# Shaping a minibinder against a cyclophilin-like domain

A tryptophan, with its broad, flat indole ring, is the most distinctive residue of the site examined here. It sits in a loop of the target, a cyclophilin-like domain-containing protein from Actinomycetes.

Target sequence: MHDTPIHLIIGDDIVGATVWDTPTGRDLLDRLPVTLTFADFGGQEKVARLDGGLTMEGMPSGDDPEVGDLGYYAPNGVVVLYTGEVGFWNGIARIGRMEGDLSVITEHHDDFTVTIERAG

The binder was a helical miniprotein of 69 residues.

Starting sequence: RLSPRLRRKFEALAKRFPPLDERSLTIEGIEAISEQYSDPEERRRARRFRREFLDEEMQERLEEIEAAQ

The two are predicted to dock like this:
Amino acid sequence: MHDTPIHLIIGDDIVGATVWDTPTGRDLLDRLPVTLTFADFGGQEKVARLDGGLTMEGMPSGDDPEVGDLGYYAPNGVVVLYTGEVGFWNGIARIGRMEGDLSVITEHHDDFTVTIERAG
Amino acid sequence: RLSPRLRRKFEALAKRFPPLDERSLTIEGIEAISEQYSDPEERRRARRFRREFLDEEMQERLEEIEAAQ
Repeated sequence: MHDTPIHLIIGDDIVGATVWDTPTGRDLLDRLPVTLTFADFGGQEKVARLDGGLTMEGMPSGDDPEVGDLGYYAPNGVVVLYTGEVGFWNGIARIGRMEGDLSVITEHHDDFTVTIERAG
Repeated sequence: RLSPRLRRKFEALAKRFPPLDERSLTIEGIEAISEQYSDPEERRRARRFRREFLDEEMQERLEEIEAAQ
């Protein structure tokens, strides 16, 4: 199948993103819409716990995400918005990519709520 | 700004990875740990230690957020 457009709704702002057709990405799509509280972690990622977690079956054991990626870090069961370089780590799944100006996300230094839904 | 639990874990592990100190527990400090060791096995252990510690710190932060909701 193909990539699926989604929206990250943050207050009055909307950040477009794409979820790729991977096992973990498809599992995330089956959970939408969802509202999660994201926290900054180390200035390089925003993380939010997703109840029940996502499957990693069929994914590489780890990955090296790029800035702007949407990911999942299985050891902590978190959806991740990558805002900086983190390097390769076992347990990281790359599942999509945020589009456009990420300042809406990078400007949050405190916790913030995101509603994630399919676009359309 | 370590919780008492993480401080105890750090102290238990510091015996295996001197010269760790509290400043080494920032992201910058922990990333520099591997540069302090020339032995590849020690660098791999230091890198694994960094990730395990950061995973526990993240989990504590997430629990704080959930408790505040």

Every structure and outcome below was computed, so each verdict reflects a predicted interface and not a measured affinity. Each step made one swap in the parent, the best design up to that point, and compared the variant with it. All swaps were in the binder.

## Step 1: E28S

Replacing E28, in the binder's second helix, with serine reduced predicted binding. The swap removed a negative charge and shortened the side chain. Neither the starting design nor the variant could be placed reliably on the target, so no contact explained the result. The starting design remained the parent.

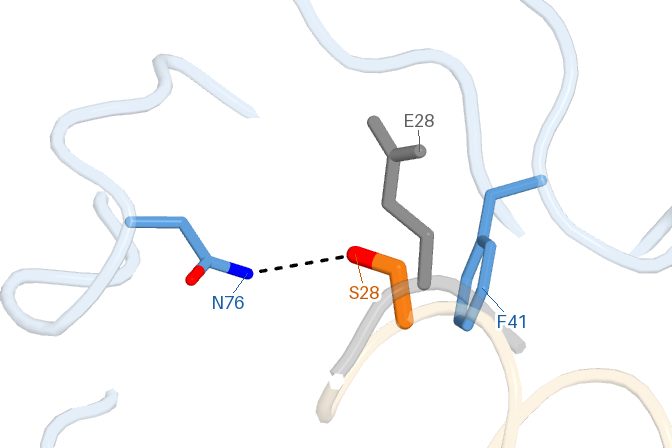
E28S near target F41 and N76, with the old binder laid onto the new pose, the old side chain in gray, the new one in orange and target residues in blue. In every panel, a dashed line is a polar contact in that particular model; the text follows the consensus of the predictions, so the two can differ.

## Step 2: L62N

L62N put a polar amide in place of a leucine in the third helix, and the calculation disfavored it. Asparagine offers less nonpolar surface than leucine and suits a helix less well. Either could have mattered, but neither design had a dependable binding geometry.

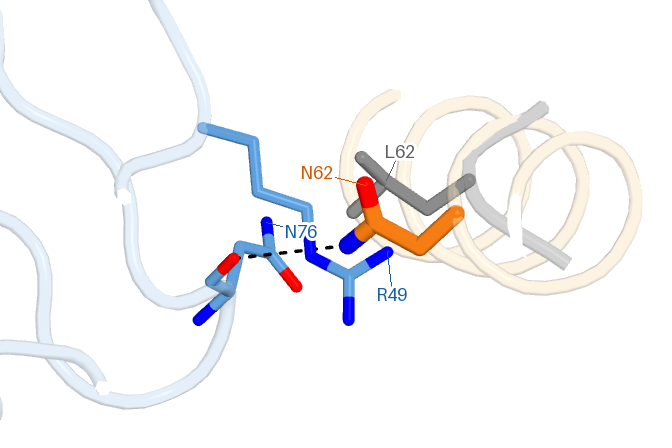
L62N near target R49 and N76, with the old binder laid onto the new pose.

## Step 3: L62D

Aspartate at the same position also reduced predicted binding. It resembles asparagine in size but carries a negative charge. The placement was again uncertain, so the loss could not be traced to any target residue.

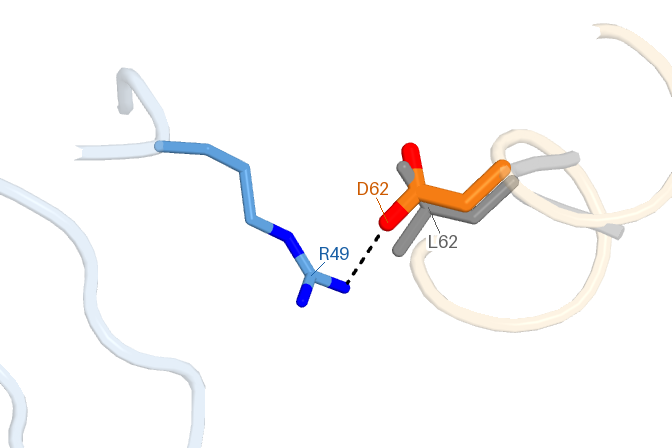
L62D near target R49, with the old binder superimposed on the new pose.

## Step 4: R47Y

R47Y exchanged a flexible, positive side chain in the third helix for an aromatic ring, and predicted binding was reduced. Neither form of the binder settled convincingly on the target, which left the cause open.

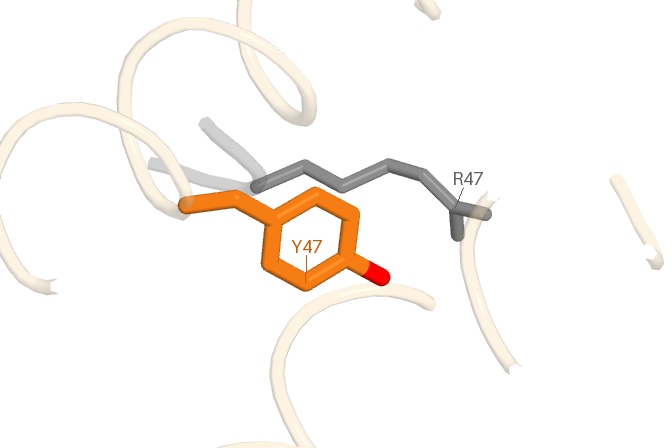
R47Y with the old binder laid onto the new pose and no target residue close enough to be drawn.

## Step 5: L62H

Histidine in place of L62 was disfavored by the calculation, still without a reliable complex to inspect. An amide, an acid and an imidazole had now all fallen below leucine. This suggested that the position preferred a nonpolar side chain, a good helix former, or both.

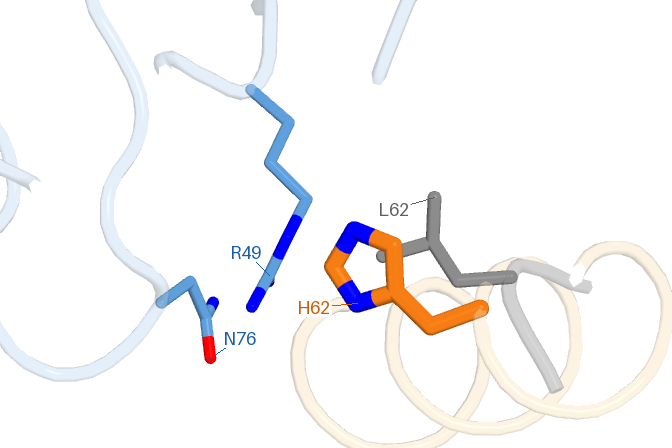
L62H near target R49 and N76, with the old binder overlaid on the new pose.

## Step 6: E57I

E57I replaced a glutamate in the third helix with isoleucine, and predicted binding improved. The binder now took up a defined position, with I57 resting against F41 on a target strand. A branched hydrocarbon can cover a phenyl ring without the cost of stripping water from a carboxylate, which probably helped the helix settle there. The variant became the parent.

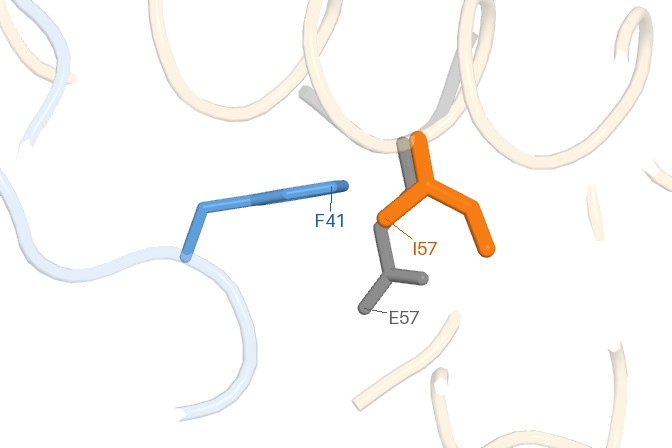
E57I beside target F41.

## Step 7: D55F

Predicted binding was sharply reduced when D55, also in the third helix, became phenylalanine. In the parent, the aspartate lay against target Y73 and hydrogen-bonded to it, while making a backbone hydrogen bond to target N76. The variant no longer had a trustworthy placement. Phenylalanine cannot take over the carboxylate's hydrogen bond, and its ring may have been too bulky for this polar spot. D55 was kept.

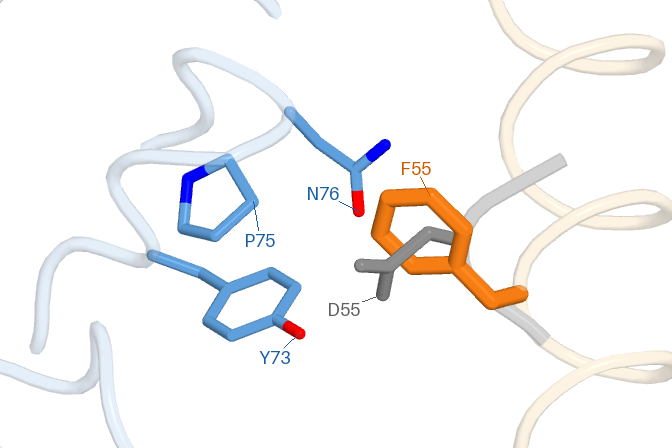
D55F with target Y73, P75 and N76.

## Step 8: Q59E

Q59E turned an amide in the third helix into an acid and left predicted binding essentially unchanged. Q59 had hydrogen-bonded to target R49, whereas E59 formed a salt bridge with it and a hydrogen bond to target N76. The added attraction may have been offset by the cost of partly desolvating a charge. The parent retained its glutamine.

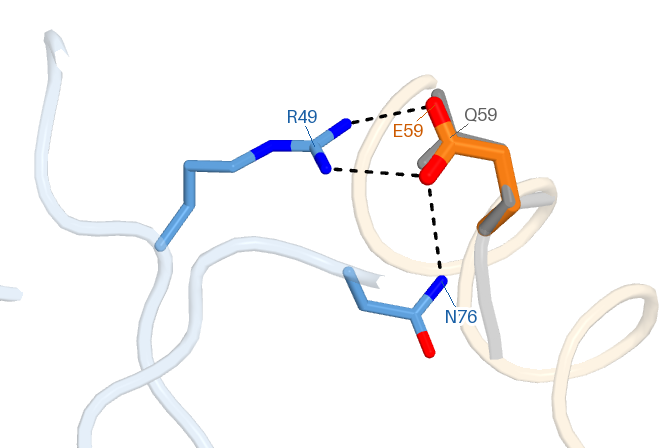
Q59E with target R49 and N76.

## Step 9: I27A

Trimming I27, in the second helix, to alanine was favored by the calculation. The isoleucine had leaned on target F41 and G42, while the alanine met target V86. Binder T26 took up the contact with G42, and binder I30 reached the target's loop tryptophan, W89, as binder R50 left it.

The smaller side chain apparently let this part of the binder sit differently against the target's loops. A27 was carried forward alongside I57.

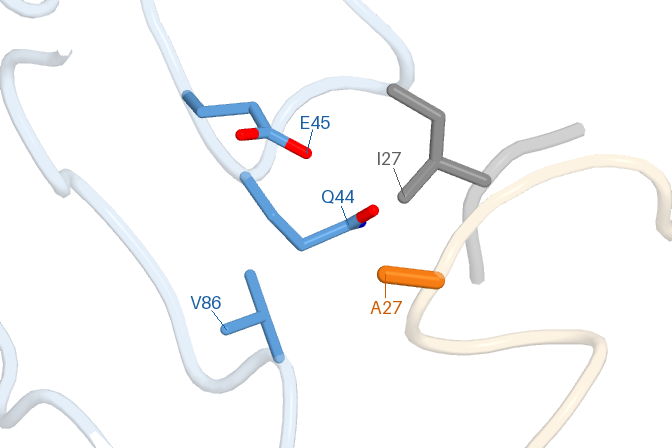
I27A with target Q44, E45 and V86, the old binder laid onto the new pose.

## Step 10: R51Y

The calculation strongly disfavored tyrosine in place of R51 in the third helix. The arginine had lain against target Y73 and W89 and hydrogen-bonded to Y73, but the tyrosine touched only W89. Binder T26, E28 and I30 also lost their respective contacts with target G42, Q44 and W89, in the case of E28 a hydrogen bond. A rigid ring probably could not reproduce the reach of arginine, and seemed to disturb the neighboring helix as well.

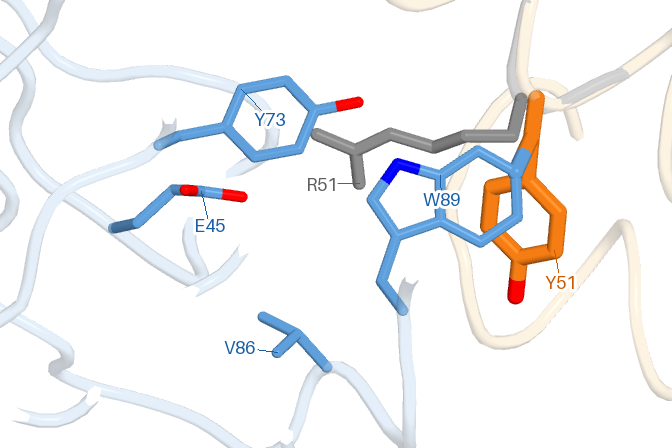
R51Y among target E45, Y73, V86 and W89.

## Step 11: I57D

I57D placed a short acid at position 57 and greatly reduced predicted binding. Where the parent had held I57 against target F41, the variant could not be positioned with any assurance. Glutamate and aspartate here had now both coincided with an undefined complex, supporting the inference that F41 needed a nonpolar partner.

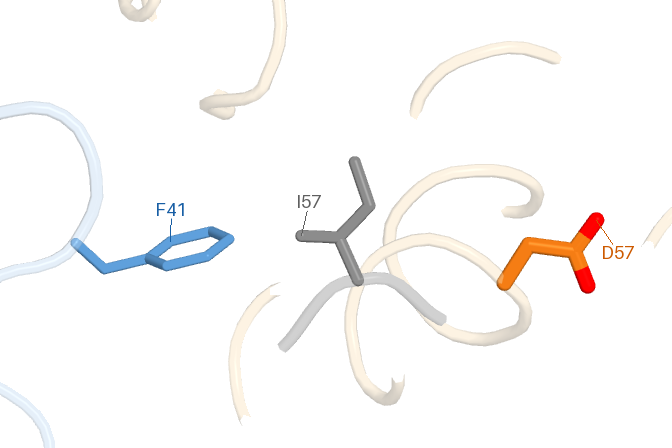
I57D beside target F41, with the variant laid onto the earlier design's pose.

## Step 12: I57F

Phenylalanine at position 57 was also heavily disfavored by the calculation. F57 still touched target F41, but binder I30 lost its contact with target W89. Nonpolar character alone was evidently insufficient. The larger, flatter side chain may have shifted the binder enough to loosen another part of the interface, and isoleucine stayed.

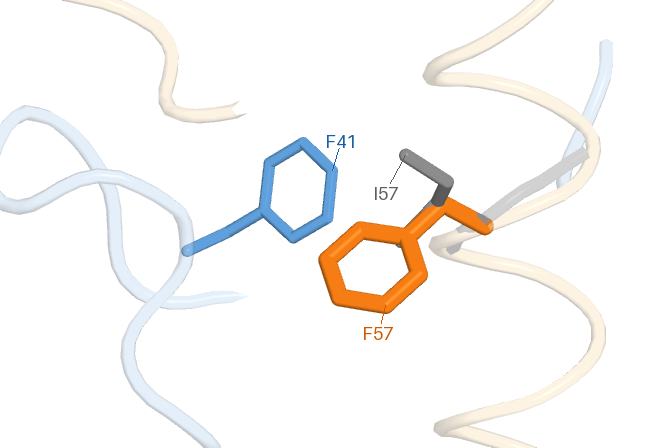
I57F beside target F41.

## Step 13: R51S

Shortening R51 to serine reduced predicted binding. S51 remained in contact with target W89, and binder A27 now reached that ring too, but both the packing and the hydrogen bond between position 51 and target Y73 disappeared. Serine was presumably too short to span the two aromatics. Its penalty was milder than that of tyrosine, perhaps because a small residue was easier to accommodate.

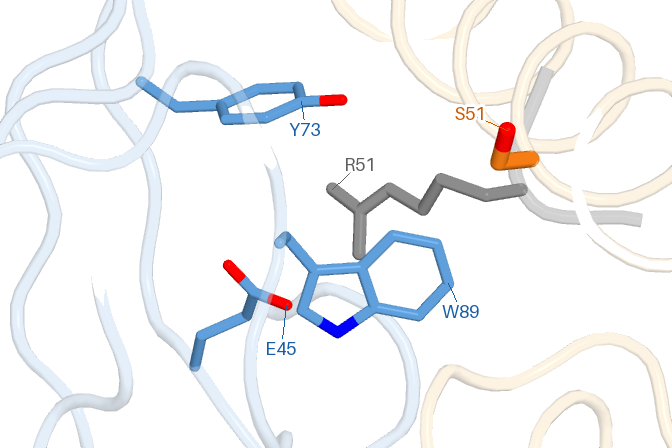
R51S with target E45, Y73 and W89.

## Step 14: E42V

With valine in place of E42, early in the third helix, predicted binding was much reduced. Neither residue made a lasting contact with the target. Even so, binder T26 parted from target G42, binder A27 parted from target V86, and binder E28 lost its hydrogen bond to target Q44.

The effect was therefore likely indirect. Valine is a poorer helix former than glutamate and may have altered how the helices sat together, though the contacts did not establish a mechanism.

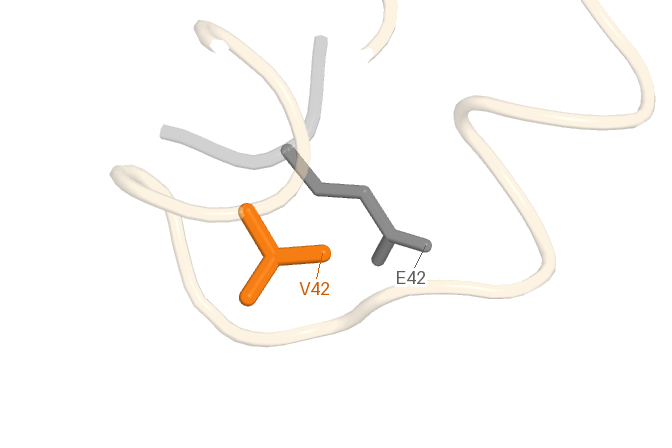
E42V, with no target residue near enough to be drawn.

## Step 15: Q59L

Q59L, a swap from a polar to a nonpolar side chain, was disfavored by the calculation. The hydrogen bond to target R49 gave way to packing against target N76, which binder D55 also came to rest on. Farther along the helix, binder R61 lost its salt bridge to target D111, and binder L62 lost touch with target V78. Since glutamine and glutamate had fared alike, a polar partner for R49 appeared to be what mattered.

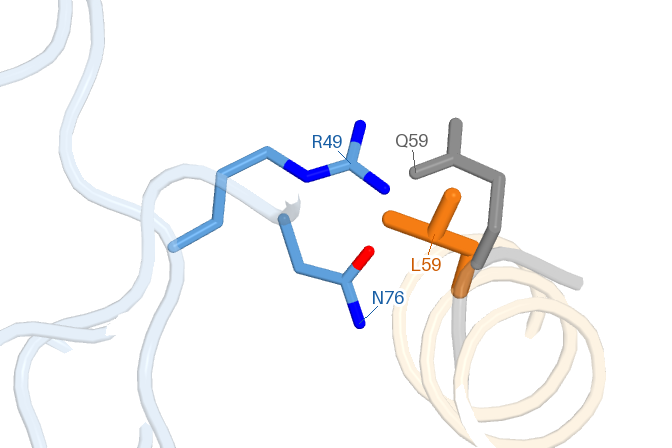
Q59L with target R49 and N76.

## Step 16: R51E

Reversing the charge at position 51 with glutamate reduced predicted binding. E51 touched target W89 but no longer engaged target Y73. Binder A27 and L54 gained contact with W89 while binder R47 lost it. The contact of binder T26 with target G42 and the hydrogen bond from binder E28 to target Q44 also went.

Every replacement for R51 had kept W89 and given up Y73, which made that lost link the likeliest shared cause. The parent kept its arginine.

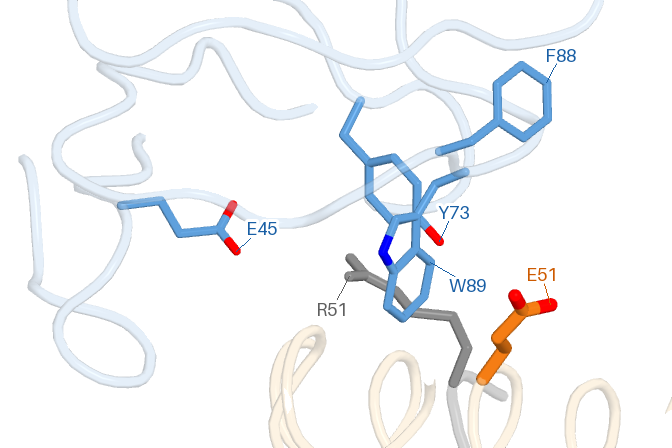
R51E among target E45, Y73, F88 and W89.

## Step 17: E28S

E28S, now made in a parent carrying I57 and A27, greatly improved predicted binding. E28 had lain against target Q44 and hydrogen-bonded to it. S28 engaged Q44 through both side-chain and backbone hydrogen bonds, and binder A27 gained its own backbone hydrogen bond to Q44 along with a contact to target W89.

Backbone amides at the start of a helix often lack partners, and the small serine probably let Q44 come close enough to serve as one. The same swap had been disfavored in step 1, so its value appeared to depend on a binding geometry established by the intervening swaps. The variant became the parent.

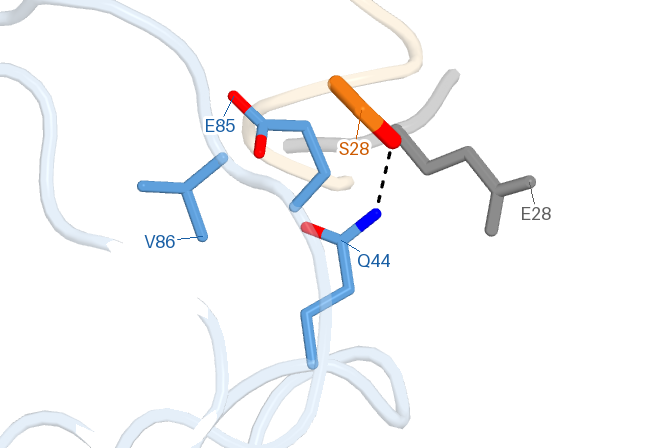
E28S with target Q44, E85 and V86.

## Step 18: D55E

D55E lengthened the acid at position 55 by one methylene group, and the calculation strongly disfavored it. E55 preserved the aspartate's contacts with target Y73 and N76 and also touched target P75. However, binder S28 lost its backbone hydrogen bond to target Q44. The extra length may have nudged the binder away from its close fit there, although the change in contacts was modest for so large a penalty. D55 was retained.

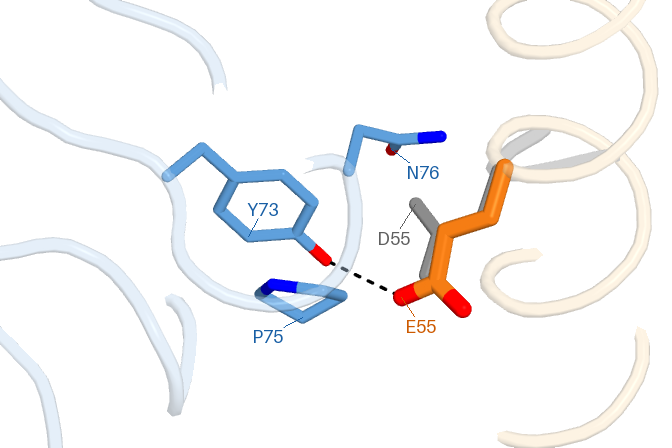
D55E with target Y73, P75 and N76.

## The design with E57I, I27A and E28S

The best design overall was the one made in step 17. It combined E57I, I27A and E28S, its predicted binding was greatly improved over the start, and its interface was modelled with confidence.

Final sequence: RLSPRLRRKFEALAKRFPPLDERSLTASGIEAISEQYSDPEERRRARRFRREFLDEIMQERLEEIEAAQ

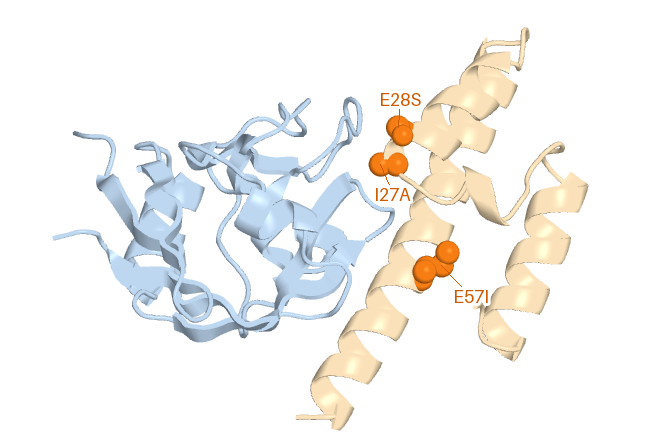
The whole final complex, with the target in pale blue, the binder in pale orange and the side chains that differ from the start as orange spheres.

## What the target asked of a binder

The predictions favored a long helix laid across the target's aromatic residues. Binder position 57 did best with a medium-sized aliphatic side chain, isoleucine, against target F41, which binder L54 and M58 also covered. Position 51 did best with arginine, which spanned target Y73 and W89, and position 55 with a short acid hydrogen-bonded to Y73.

At the start of the second helix, the calculation favored small residues once I57 was in place. Alanine at 27 fitted against target V86 and W89, and both it and serine at 28 made backbone hydrogen bonds to target Q44. Binder T26 and I30 flanked them, meeting target G42 and W89 respectively.

Toward the binder's C terminus, the predictions preferred glutamine or glutamate at 59 as a partner for target R49. Binder L62 lay against R49 and target V78, although its polar replacements were tested only before a reliable complex had emerged. Salt bridges from binder R61 to target D111 and from binder E66 to R49 extended the modelled interface, but neither position was varied.

The choices to avoid, according to the calculation, were an acid or phenylalanine at 57, a longer or bulkier residue at 55, leucine at 59, and replacements at 51 that gave up target Y73. Valine at 42 was costly even though it lay outside the interface. A new contact was no guarantee of better predicted binding, since several disfavored swaps gained one in one place while the binder lost its fit in another.